# Antibody substitutions against a fungal methyltransferase

The target is an S-adenosyl-L-methionine-dependent methyltransferase from Apiospora kogelbergensis, possibly just one domain of it: MASSNDTPRIVELAAQISVSVNEMQKRLSDQGMPSPTFGEDSPQSFPIDLHSLRFQILDATAELNEVLSSRRSGA

The starting binder is an antibody Fv: VH: EVQLVESGAEVKKPGSSVKVSCKASGGSISDYYWTWVRQAPGQGLEWVGGFDGDYGTPNYAQKFQGRVTITADESTSTAYMELTSLTSEDTAVYYCARLSYTSSEPRGPWGQGTLVTVSS VL: DIQLTQSPSSLSASVGDRVTITCQASQDIYFFLNWYQQKPGKAPNLLIYDANRLQTGVPSRFRGSGSGTDFTFTISSLQPEDIATYYCQQLFNTPWTFGQGTRLEIK

Computed backbone of the complex, before any changes:
Amino acid sequence: MASSNDTPRIVELAAQISVSVNEMQKRLSDQGMPSPTFGEDSPQSFPIDLHSLRFQILDATAELNEVLSSRRSGA
Amino acid sequence: EVQLVESGAEVKKPGSSVKVSCKASGGSISDYYWTWVRQAPGQGLEWVGGFDGDYGTPNYAQKFQGRVTITADESTSTAYMELTSLTSEDTAVYYCARLSYTSSEPRGPWGQGTLVTVSS
Amino acid sequence: DIQLTQSPSSLSASVGDRVTITCQASQDIYFFLNWYQQKPGKAPNLLIYDANRLQTGVPSRFRGSGSGTDFTFTISSLQPEDIATYYCQQLFNTPWTFGQGTRLEIK
């Protein structure tokens, strides 16, 4: 059972990434397109209606990576 | 830090076209999503369109389809919005804005706005 | 197109008051919502992104909350410099529409 207190930022980021990825996959599937991979079958470009999702995913994963890998200032 | 500087105000006649520029002081066109938003005098904000700099494919609000073209010049770090068949209802301040794909930058500077006045 | 309806369209409040503005989306937009402040003659200024994230340099008296279709923007203690028009914008699906705006005045 989740706490009723403020959600930690890394947990919030994970939830947001999940929402965005799930919606991206749904739109790709609805358009008959494959999921992105490093393989030959990966989409060569992203449909326009996925751009905000792509942006949010890249933004959120970069923040998560920075938080977990950077030295924290005692500020 | 990064500034978006838009072209100067313009006065246009009905039926003509206008092309507004938006020059970034830094960063590659392909690293950002670019948007155009307008605001008629005393009115709210209206999204006109934008494009993903990485893919170069523009997206326009339906009410502007067929009249708007958004382009960019990577060599000058400048985005453009051209609106054709102008009417007095197109009188507005036109803003450009930019979104980074990387989270370490503040979300989007906006340009200072370009007033386009359409009058007969 | 996703429509955003802000409430109220205008309000007056006193310095120190708690101010609340709501934004309702015509469909689920999850957390893809920004809040902007615009002063006369100026470009909009981003305050809140992703429903509840404070933009760098924005005072902590500004707060956003909500998800799905119902969103709230709050100023915890109104200051004289907060006179402005406030807009929500959804970024879930293009066109990235704005709410109609809320004009905030000081009594």
């Amino acid at each position: 059972m989740a706490s009723s207190n403020d959600t930690p930022r890394i947990v919030e980021l994970a939830a947001q990434i999940s929402v965005s990825v799930n919606e991206m996959q749904k739109r790709l599937s609805d358009q008959g397109m494959p999921s992105p991979t490093f393989g030959e079958d990966s989409p060569q470009s992203f449909p326009i209606d996925l751009h905000s999702l792509r942006f949010q995913i890249l933004d959120a994963t970069a923040e998560l990576n920075e938080v977990l890998s950077s030295r924290r200032s005692g500020a | 830090e990064v500034q978006l500087v838009e072209s100067g105000a313009e006065v246009k006649k009905p039926g003509s076209s206008v092309k507004v520029s938006c020059k970034a002081s830094g960063g590659s066109i392909s690293d950002y999503y670019w948007t155009w938003v307008r605001q008629a005098p005393g009115q709210g904000l209206e999204w006109v369109g934008g494009f993903d700099g990485d893919y170069g494919t523009p997206n326009y609000a339906q009410k502007f389809q067929g009249r708007v073209t958004i382009t960019a010049d990577e060599s000058t770090s400048t985005a453009y919005m051209e609106l054709t068949s102008l009417t007095s209802e197109d009188t507005a301040v036109y803003y450009c804005a930019r979104l980074s794909y990387t989270s370490s930058e503040p979300r989007g500077p906006w340009g200072q706005g370009t007033l386009v006045t359409v009058s007969s | 197109d996703i429509q955003l309806t802000q409430s109220p369209s205008s309000l007056s409040a006193s310095v120190g008051d708690r101010v609340t503005i709501t934004c309702q989306a015509s469909q689920d937009i999850y957390f893809f919502l920004n809040w902007y402040q615009q002063k006369p003659g100026k470009a909009p200024n981003l305050l809140i992104y992703d429903a509840n994230r404070l933009q760098t340099g924005v005072p902590s008296r500004f707060r956003g909350s909500g998800s799905g279709t119902d969103f709230t923007f709050t100023i915890s203690s109104l200051q004289p410099e907060d006179i402005a028009t406030y807009y929500c914008q959804q970024l879930f699906n293009t066109p990235w529409t704005f709410g109609q705006g809320t004009r905030l005045e000081i009594k």

The site is mostly helical, taking in exposed residues from Arg9 to Arg27 and from Ile48 to Glu63, along with a loop around Phe46. Antibody residues carry H: for the heavy chain or L: for the light chain, and target residues have no prefix. Numbering is sequential along each chain.

All structures and binding outcomes here are predicted from models, not measured. Each candidate is built on and compared with the reference, the best design so far.

## 1. What happens with H:Y101F and L:F92H?

Predicted binding is greatly reduced. In the reference, H:Tyr101 of CDR-H3 lies against Phe55 and Leu58, while L:Phe92 of CDR-L3 packs against Glu23 and hydrogen-bonds through its backbone to Arg27 and Ser52. The candidate removes a hydroxyl from one ring and makes the other more polar. Its placement on the target is too uncertain to reveal new contacts, and neither substitution can be singled out.

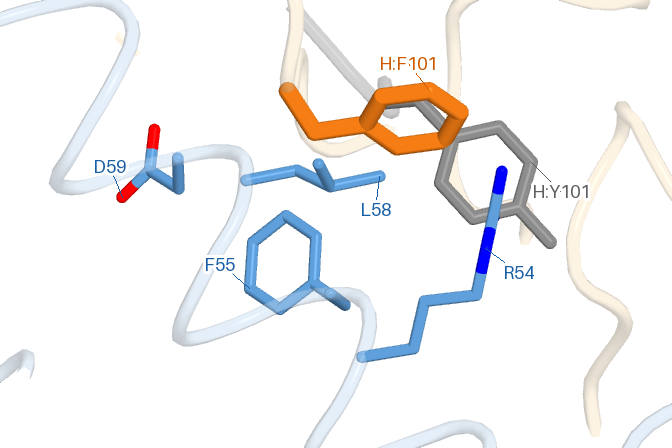
H:Y101F near Arg54, Phe55, Leu58 and Asp59, with the old side chain gray, the new one orange and target residues blue. Here and below, any dashes link polar atoms that lie close in one sampled model; the description keeps to bonds found in a majority of the models.

## 2. What does L:F31L do?

It reduces predicted binding. L:Phe31 in CDR-L1 spans Gln16, Val19 and Gln56. Leucine keeps the Gln16 contact and makes a backbone hydrogen bond to Gln56, but no longer reaches Val19. Elsewhere, gains and losses are mixed. A broad ring probably covers this patch better than a shorter, branched side chain.

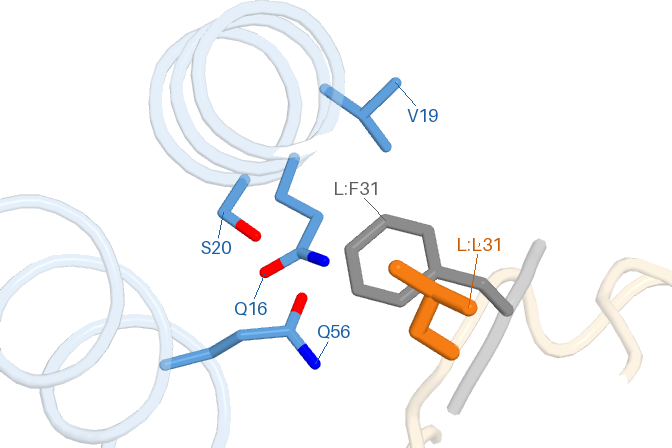
L:F31L with Gln16, Val19, Ser20 and Gln56.

## 3. How does H:L99D fare?

Predicted binding is improved, and this candidate becomes the reference. H:Leu99 in CDR-H3 rests on Phe55, whereas the aspartate packs against His51 and hydrogen-bonds to it. The antibody shifts, bringing framework residue L:Tyr49 onto Phe55 and breaking the salt bridges from H:Asp52 and H:Asp54 to Arg54. A carboxylate is a good partner for histidine, which plausibly explains the gain, though the shift may contribute too.

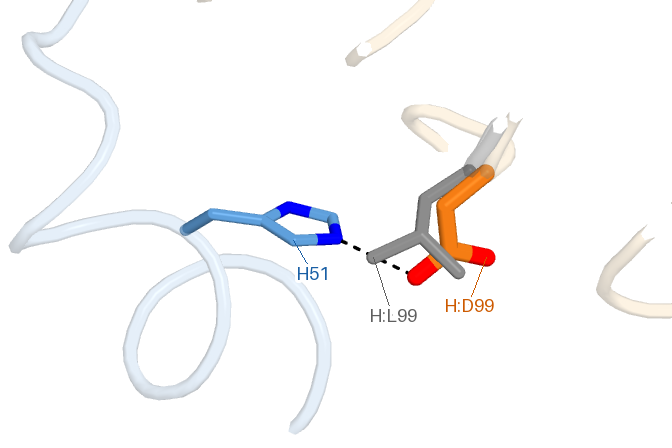
H:L99D beside His51, with the old binder laid onto the new pose.

## 4. What comes of H:S103P?

The substitution improves predicted binding and is carried forward. H:Ser103 in CDR-H3 touches only Asp59, while proline also reaches Phe55 and Leu58. Its nonpolar ring appears to suit that hydrophobic helix face, and it may steady the loop as well.

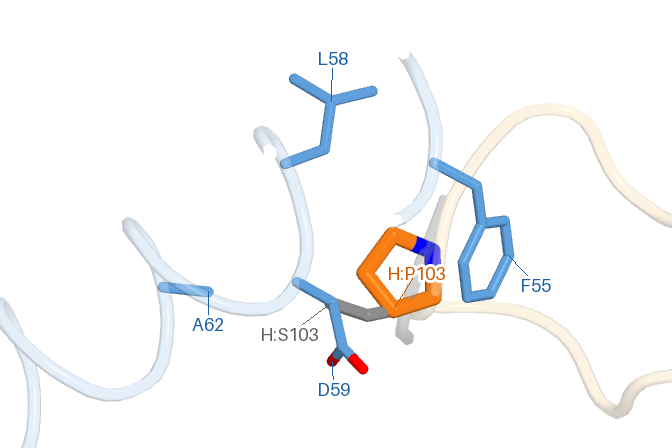
H:S103P with Phe55, Leu58, Asp59 and Ala62.

## 5. What is the effect of L:T94R?

Predicted binding is sharply reduced. L:Thr94 in CDR-L3 sits against Asp49, and so does the arginine, without forming a salt bridge. The heavy chain gains contacts at Arg54 and Phe55, but H:Tyr33 leaves Ile48 and H:Asp52 leaves Phe46. The long side chain may unsettle the fit without earning anything from its charge.

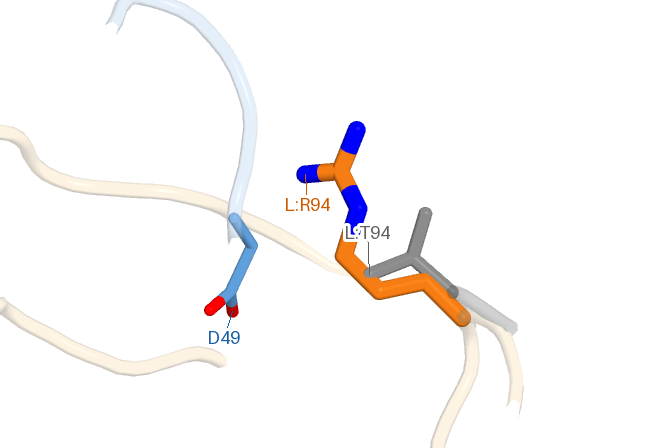
L:T94R beside Asp49.

## 6. What happens with H:Y101F and L:F92D?

This pair leaves predicted binding greatly reduced. H:Phe101 packs against Arg54 in place of the tyrosine's backbone hydrogen bond to it. L:Asp92 keeps its own backbone bond to Arg27 and adds a salt bridge there, but gives up the ring's contact with Glu23. The new charge pair does not rescue the candidate, and either substitution could be responsible for the drop.

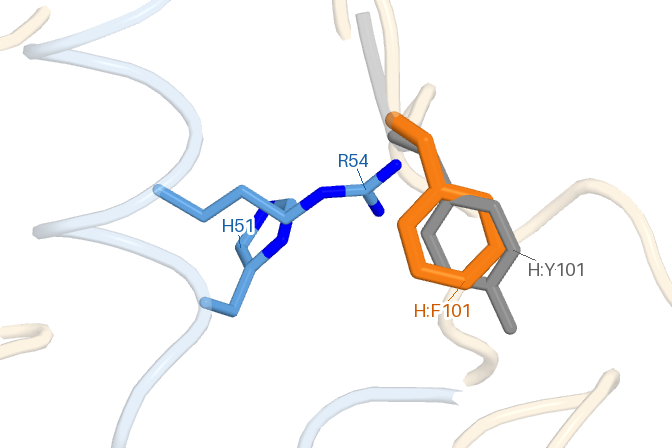
H:Y101F with His51 and Arg54.

## 7. How do H:F51L and L:N93D fare?

Predicted binding is essentially unchanged, so the reference stays. Position H:51 in CDR-H2 only grazes Ile48 with either side chain. In CDR-L3, L:Asn93 hydrogen-bonds to Arg27, while aspartate makes little contact despite its complementary charge. Unless the two effects cancel, that hydrogen bond seems to matter little.

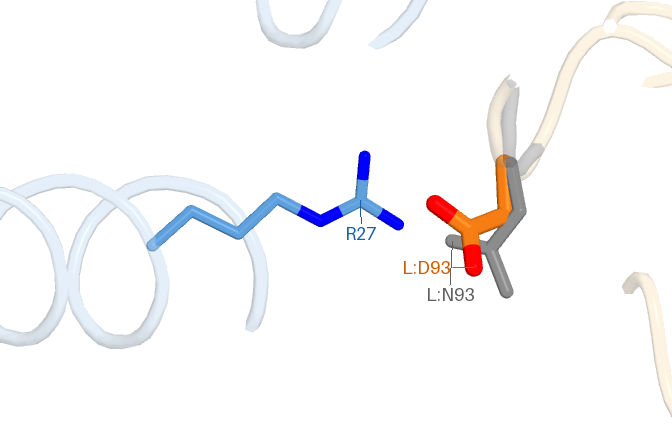
L:N93D beside Arg27.

## 8. What does L:F92A do?

It greatly reduces predicted binding. Alanine preserves the backbone hydrogen bond to Arg27 but loses the packing against Glu23, and neighboring L:Asn93 lets go of Arg27. This lone substitution shows that the side chain matters, probably because the ring covers the carbon portion of Glu23 and supports the loop. Losing it could also account for candidates 1 and 6.

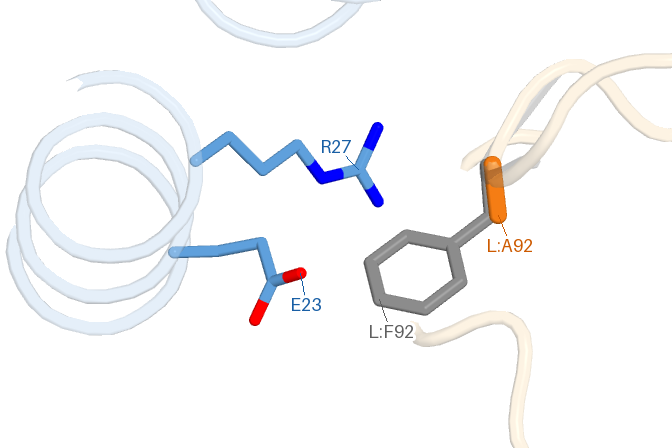
L:F92A with Glu23 and Arg27.

## 9. What comes of H:Y33S and H:D54Q?

Predicted binding is improved, and both substitutions enter the reference. H:Tyr33 in CDR-H1 packs against Ile48 and His51; serine gives up Ile48 but adds a hydrogen bond to His51. In CDR-H2, glutamine touches Ser45 just as aspartate does.

H:Tyr101 now packs against His51 and Arg54, and H:Pro103 trades Phe55 for Ala62. The small serine may let polar groups gather around His51, although the gain cannot be assigned to either substitution alone.

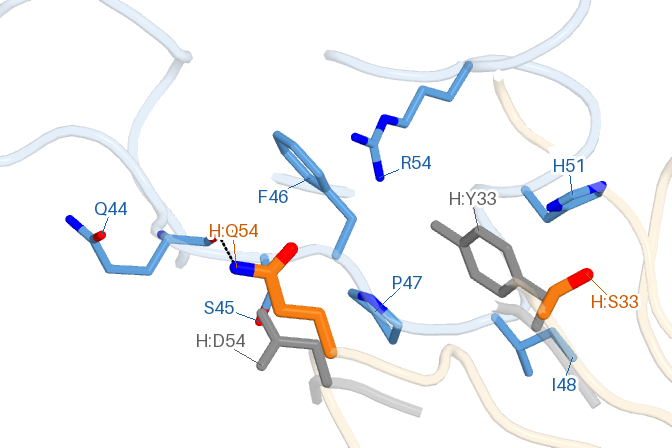
H:Y33S and H:D54Q near the Gln44 to Ile48 stretch, His51 and Arg54.

## 10. What is the effect of H:F51I and H:D52L?

Together they greatly reduce predicted binding. H:Ile51 remains as marginal to Ile48 as the phenylalanine. H:Leu52 extends the aspartate's Phe46 contact to Ile48 and His51, but H:Gln54 loses Ser45 and H:Tyr55 loses Ser45 and Phe46. Despite new salt bridges elsewhere, the pair seems to pry the tip of CDR-H2 away from the target's loop.

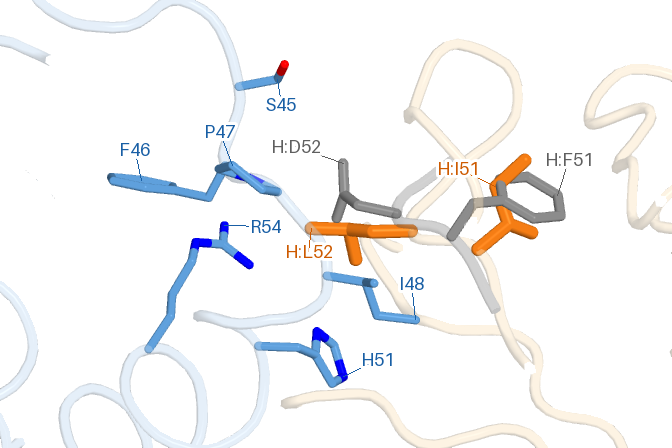
H:D52L and H:F51I near Ser45, Phe46, Pro47, Ile48, His51 and Arg54.

## 11. What happens with H:S33L and H:P103S?

Predicted binding is heavily reduced. H:Leu33 packs against Ile48 and His51 but cannot make the serine's hydrogen bond. H:Ser103 keeps Asp59 while losing Leu58 and Ala62. The return to serine undoes the substitution favored in candidate 4, and the lost His51 bond may add to the cost.

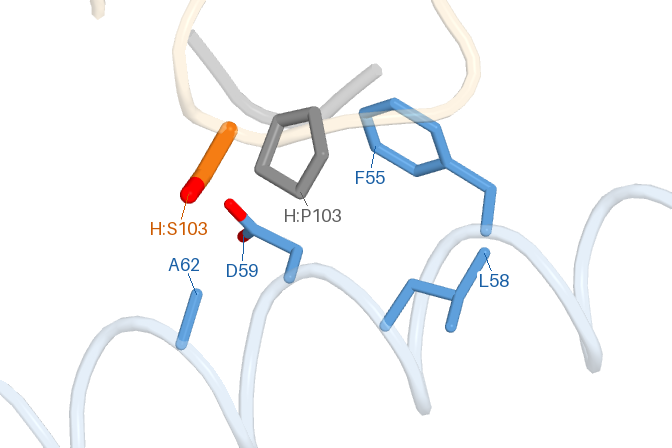
H:P103S with Phe55, Leu58, Asp59 and Ala62.

## 12. How do H:D99G and H:Y101W fare?

They reduce predicted binding. In the reference, H:Asp99 and H:Tyr101 both hydrogen-bond to His51. Glycine scarcely reaches it, and tryptophan packs against Leu50, His51 and Arg54 without the bond. Extra ring surface apparently cannot replace these polar contacts, though the share of each substitution is unknown.

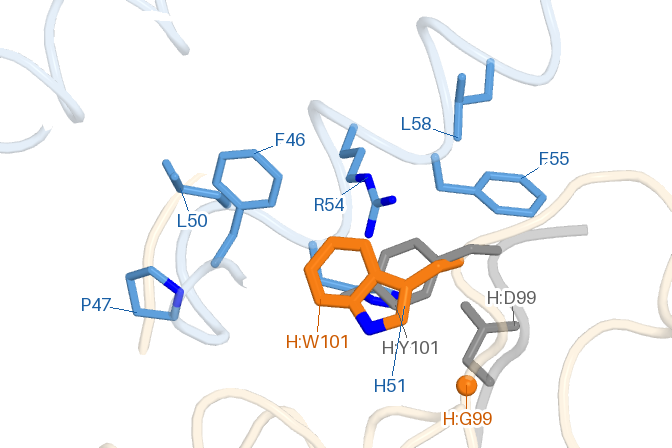
H:Y101W and H:D99G with nearby residues including Leu50, His51, Arg54 and Phe55.

## 13. What does L:Y30F do?

Predicted binding stays about the same, and the substitution is not kept. Both rings at this CDR-L1 position rest on Val19. The hydroxyl appears dispensable, as expected for a nonpolar contact.

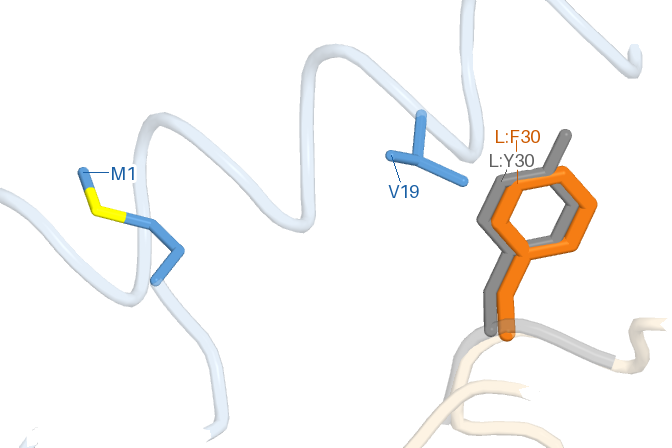
L:Y30F with Met1 and Val19.

## 14. What comes of H:I29F and H:Q54E?

The result is reduced predicted binding. Position H:29 in CDR-H1 has no lasting contact with the target before or after. H:Glu54 loses the glutamine's contact with Ser45, and H:Asp52 slips off Phe46. A negative charge may be less suitable at H:54, which would fit candidate 9, but an indirect effect of the larger H:Phe29 is also possible.

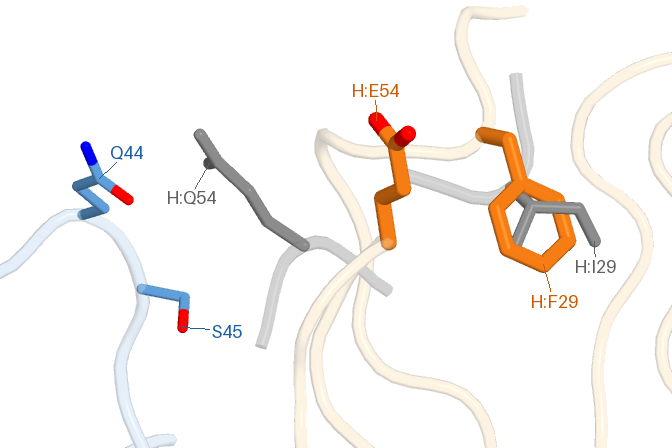
H:Q54E and H:I29F, shown with Gln44 and Ser45.

## 15. What is the effect of H:P103Q?

Predicted binding is roughly unchanged, and proline stays in the reference. Glutamine exchanges the packing against Leu58, Asp59 and Ala62 for a hydrogen bond to Asp59, while H:Tyr101 picks up Phe55. Proline's rigidity is therefore not essential: a polar side chain with more reach than serine seems to serve as well.

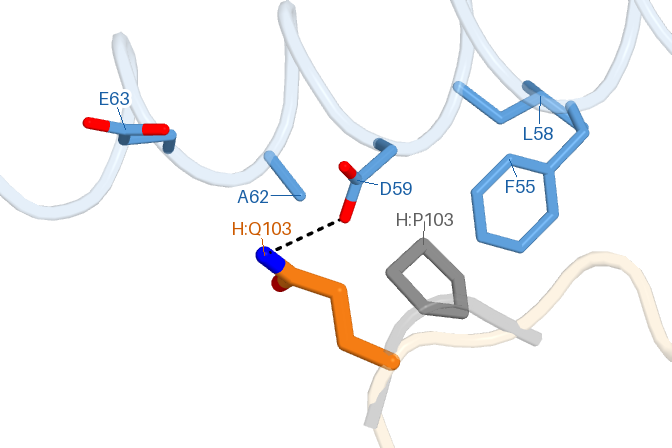
H:P103Q with Phe55, Leu58, Asp59, Ala62 and Glu63.

## 16. How does L:L91F fare?

Predicted binding is greatly reduced. This CDR-L3 position hydrogen-bonds to Ser52 through its backbone, and phenylalanine keeps that bond while adding packing against Ser52. However, H:Asp99 loses its bond to His51, and CDR-H2 loses contacts with Ser45 and Phe46. The extra bulk probably displaces the heavy chain, at a cost that new contacts with Phe55 and Asp59 do not offset.

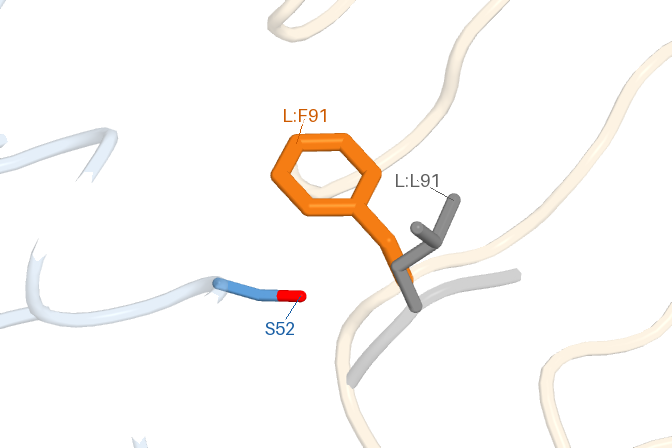
L:L91F beside Ser52.

## 17. What happens with H:Y55T and H:R107H?

They leave predicted binding strongly reduced. H:Tyr55 in CDR-H2 covers Ser45, Phe46 and Pro47, whereas threonine reaches only Ser45. In CDR-H3, H:Arg107 lies against Phe55, and histidine instead hydrogen-bonds to Asp59. Both substitutions give up packing against an aromatic target residue, so either or both may cause the loss.

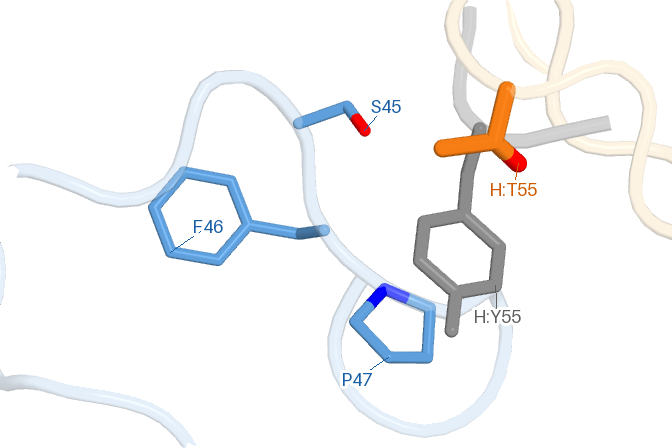
H:Y55T with Ser45, Phe46 and Pro47.

## Which design is best overall?

Candidate 9 is best, carrying H:Y33S, H:D54Q, H:L99D and H:S103P. Its predicted binding is greatly improved over the start, and its interface is modeled with confidence.

Its sequence is: VH: EVQLVESGAEVKKPGSSVKVSCKASGGSISDYSWTWVRQAPGQGLEWVGGFDGQYGTPNYAQKFQGRVTITADESTSTAYMELTSLTSEDTAVYYCARDSYTPSEPRGPWGQGTLVTVSS VL: DIQLTQSPSSLSASVGDRVTITCQASQDIYFFLNWYQQKPGKAPNLLIYDANRLQTGVPSRFRGSGSGTDFTFTISSLQPEDIATYYCQQLFNTPWTFGQGTRLEIK

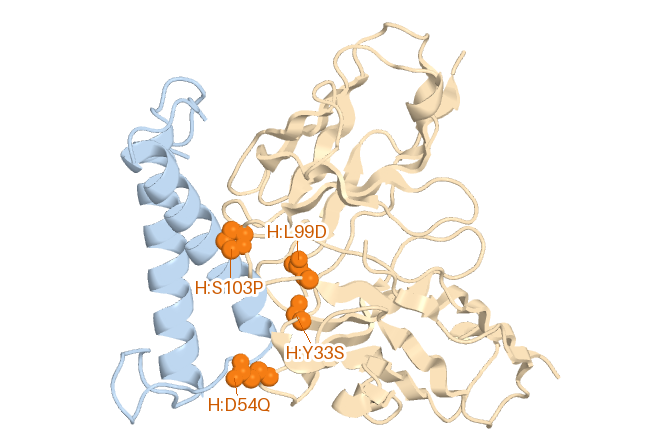
The final complex, with the target pale blue, the binder pale orange and side chains that differ from the start as orange spheres.

## What does this target want from a binder?

The predictions favor hydrogen-bonding partners around His51, supplied by H:Ser33, H:Asp99 and H:Tyr101. Only the aspartate's benefit is tested alone. At H:103, they favor proline against Leu58, Asp59 and Ala62, or equally glutamine bonding to Asp59.

On the light chain, they favor aromatic rings: L:Phe92 against Glu23, L:Phe31 across Gln16, Val19 and Gln56, and either tyrosine or phenylalanine at L:30 against Val19. Paired substitutions suggest, less firmly, keeping H:Asp52, H:Gln54 and H:Tyr55 along the Ser45 to Pro47 loop, and H:Arg107 against Phe55.

The predictions argue against shrinking the rings at L:31 and L:92, enlarging L:Leu91, or placing arginine at L:94. An opposite charge or an extra local contact is not enough by itself, especially when it comes with a looser hold on His51 or the Phe46 loop.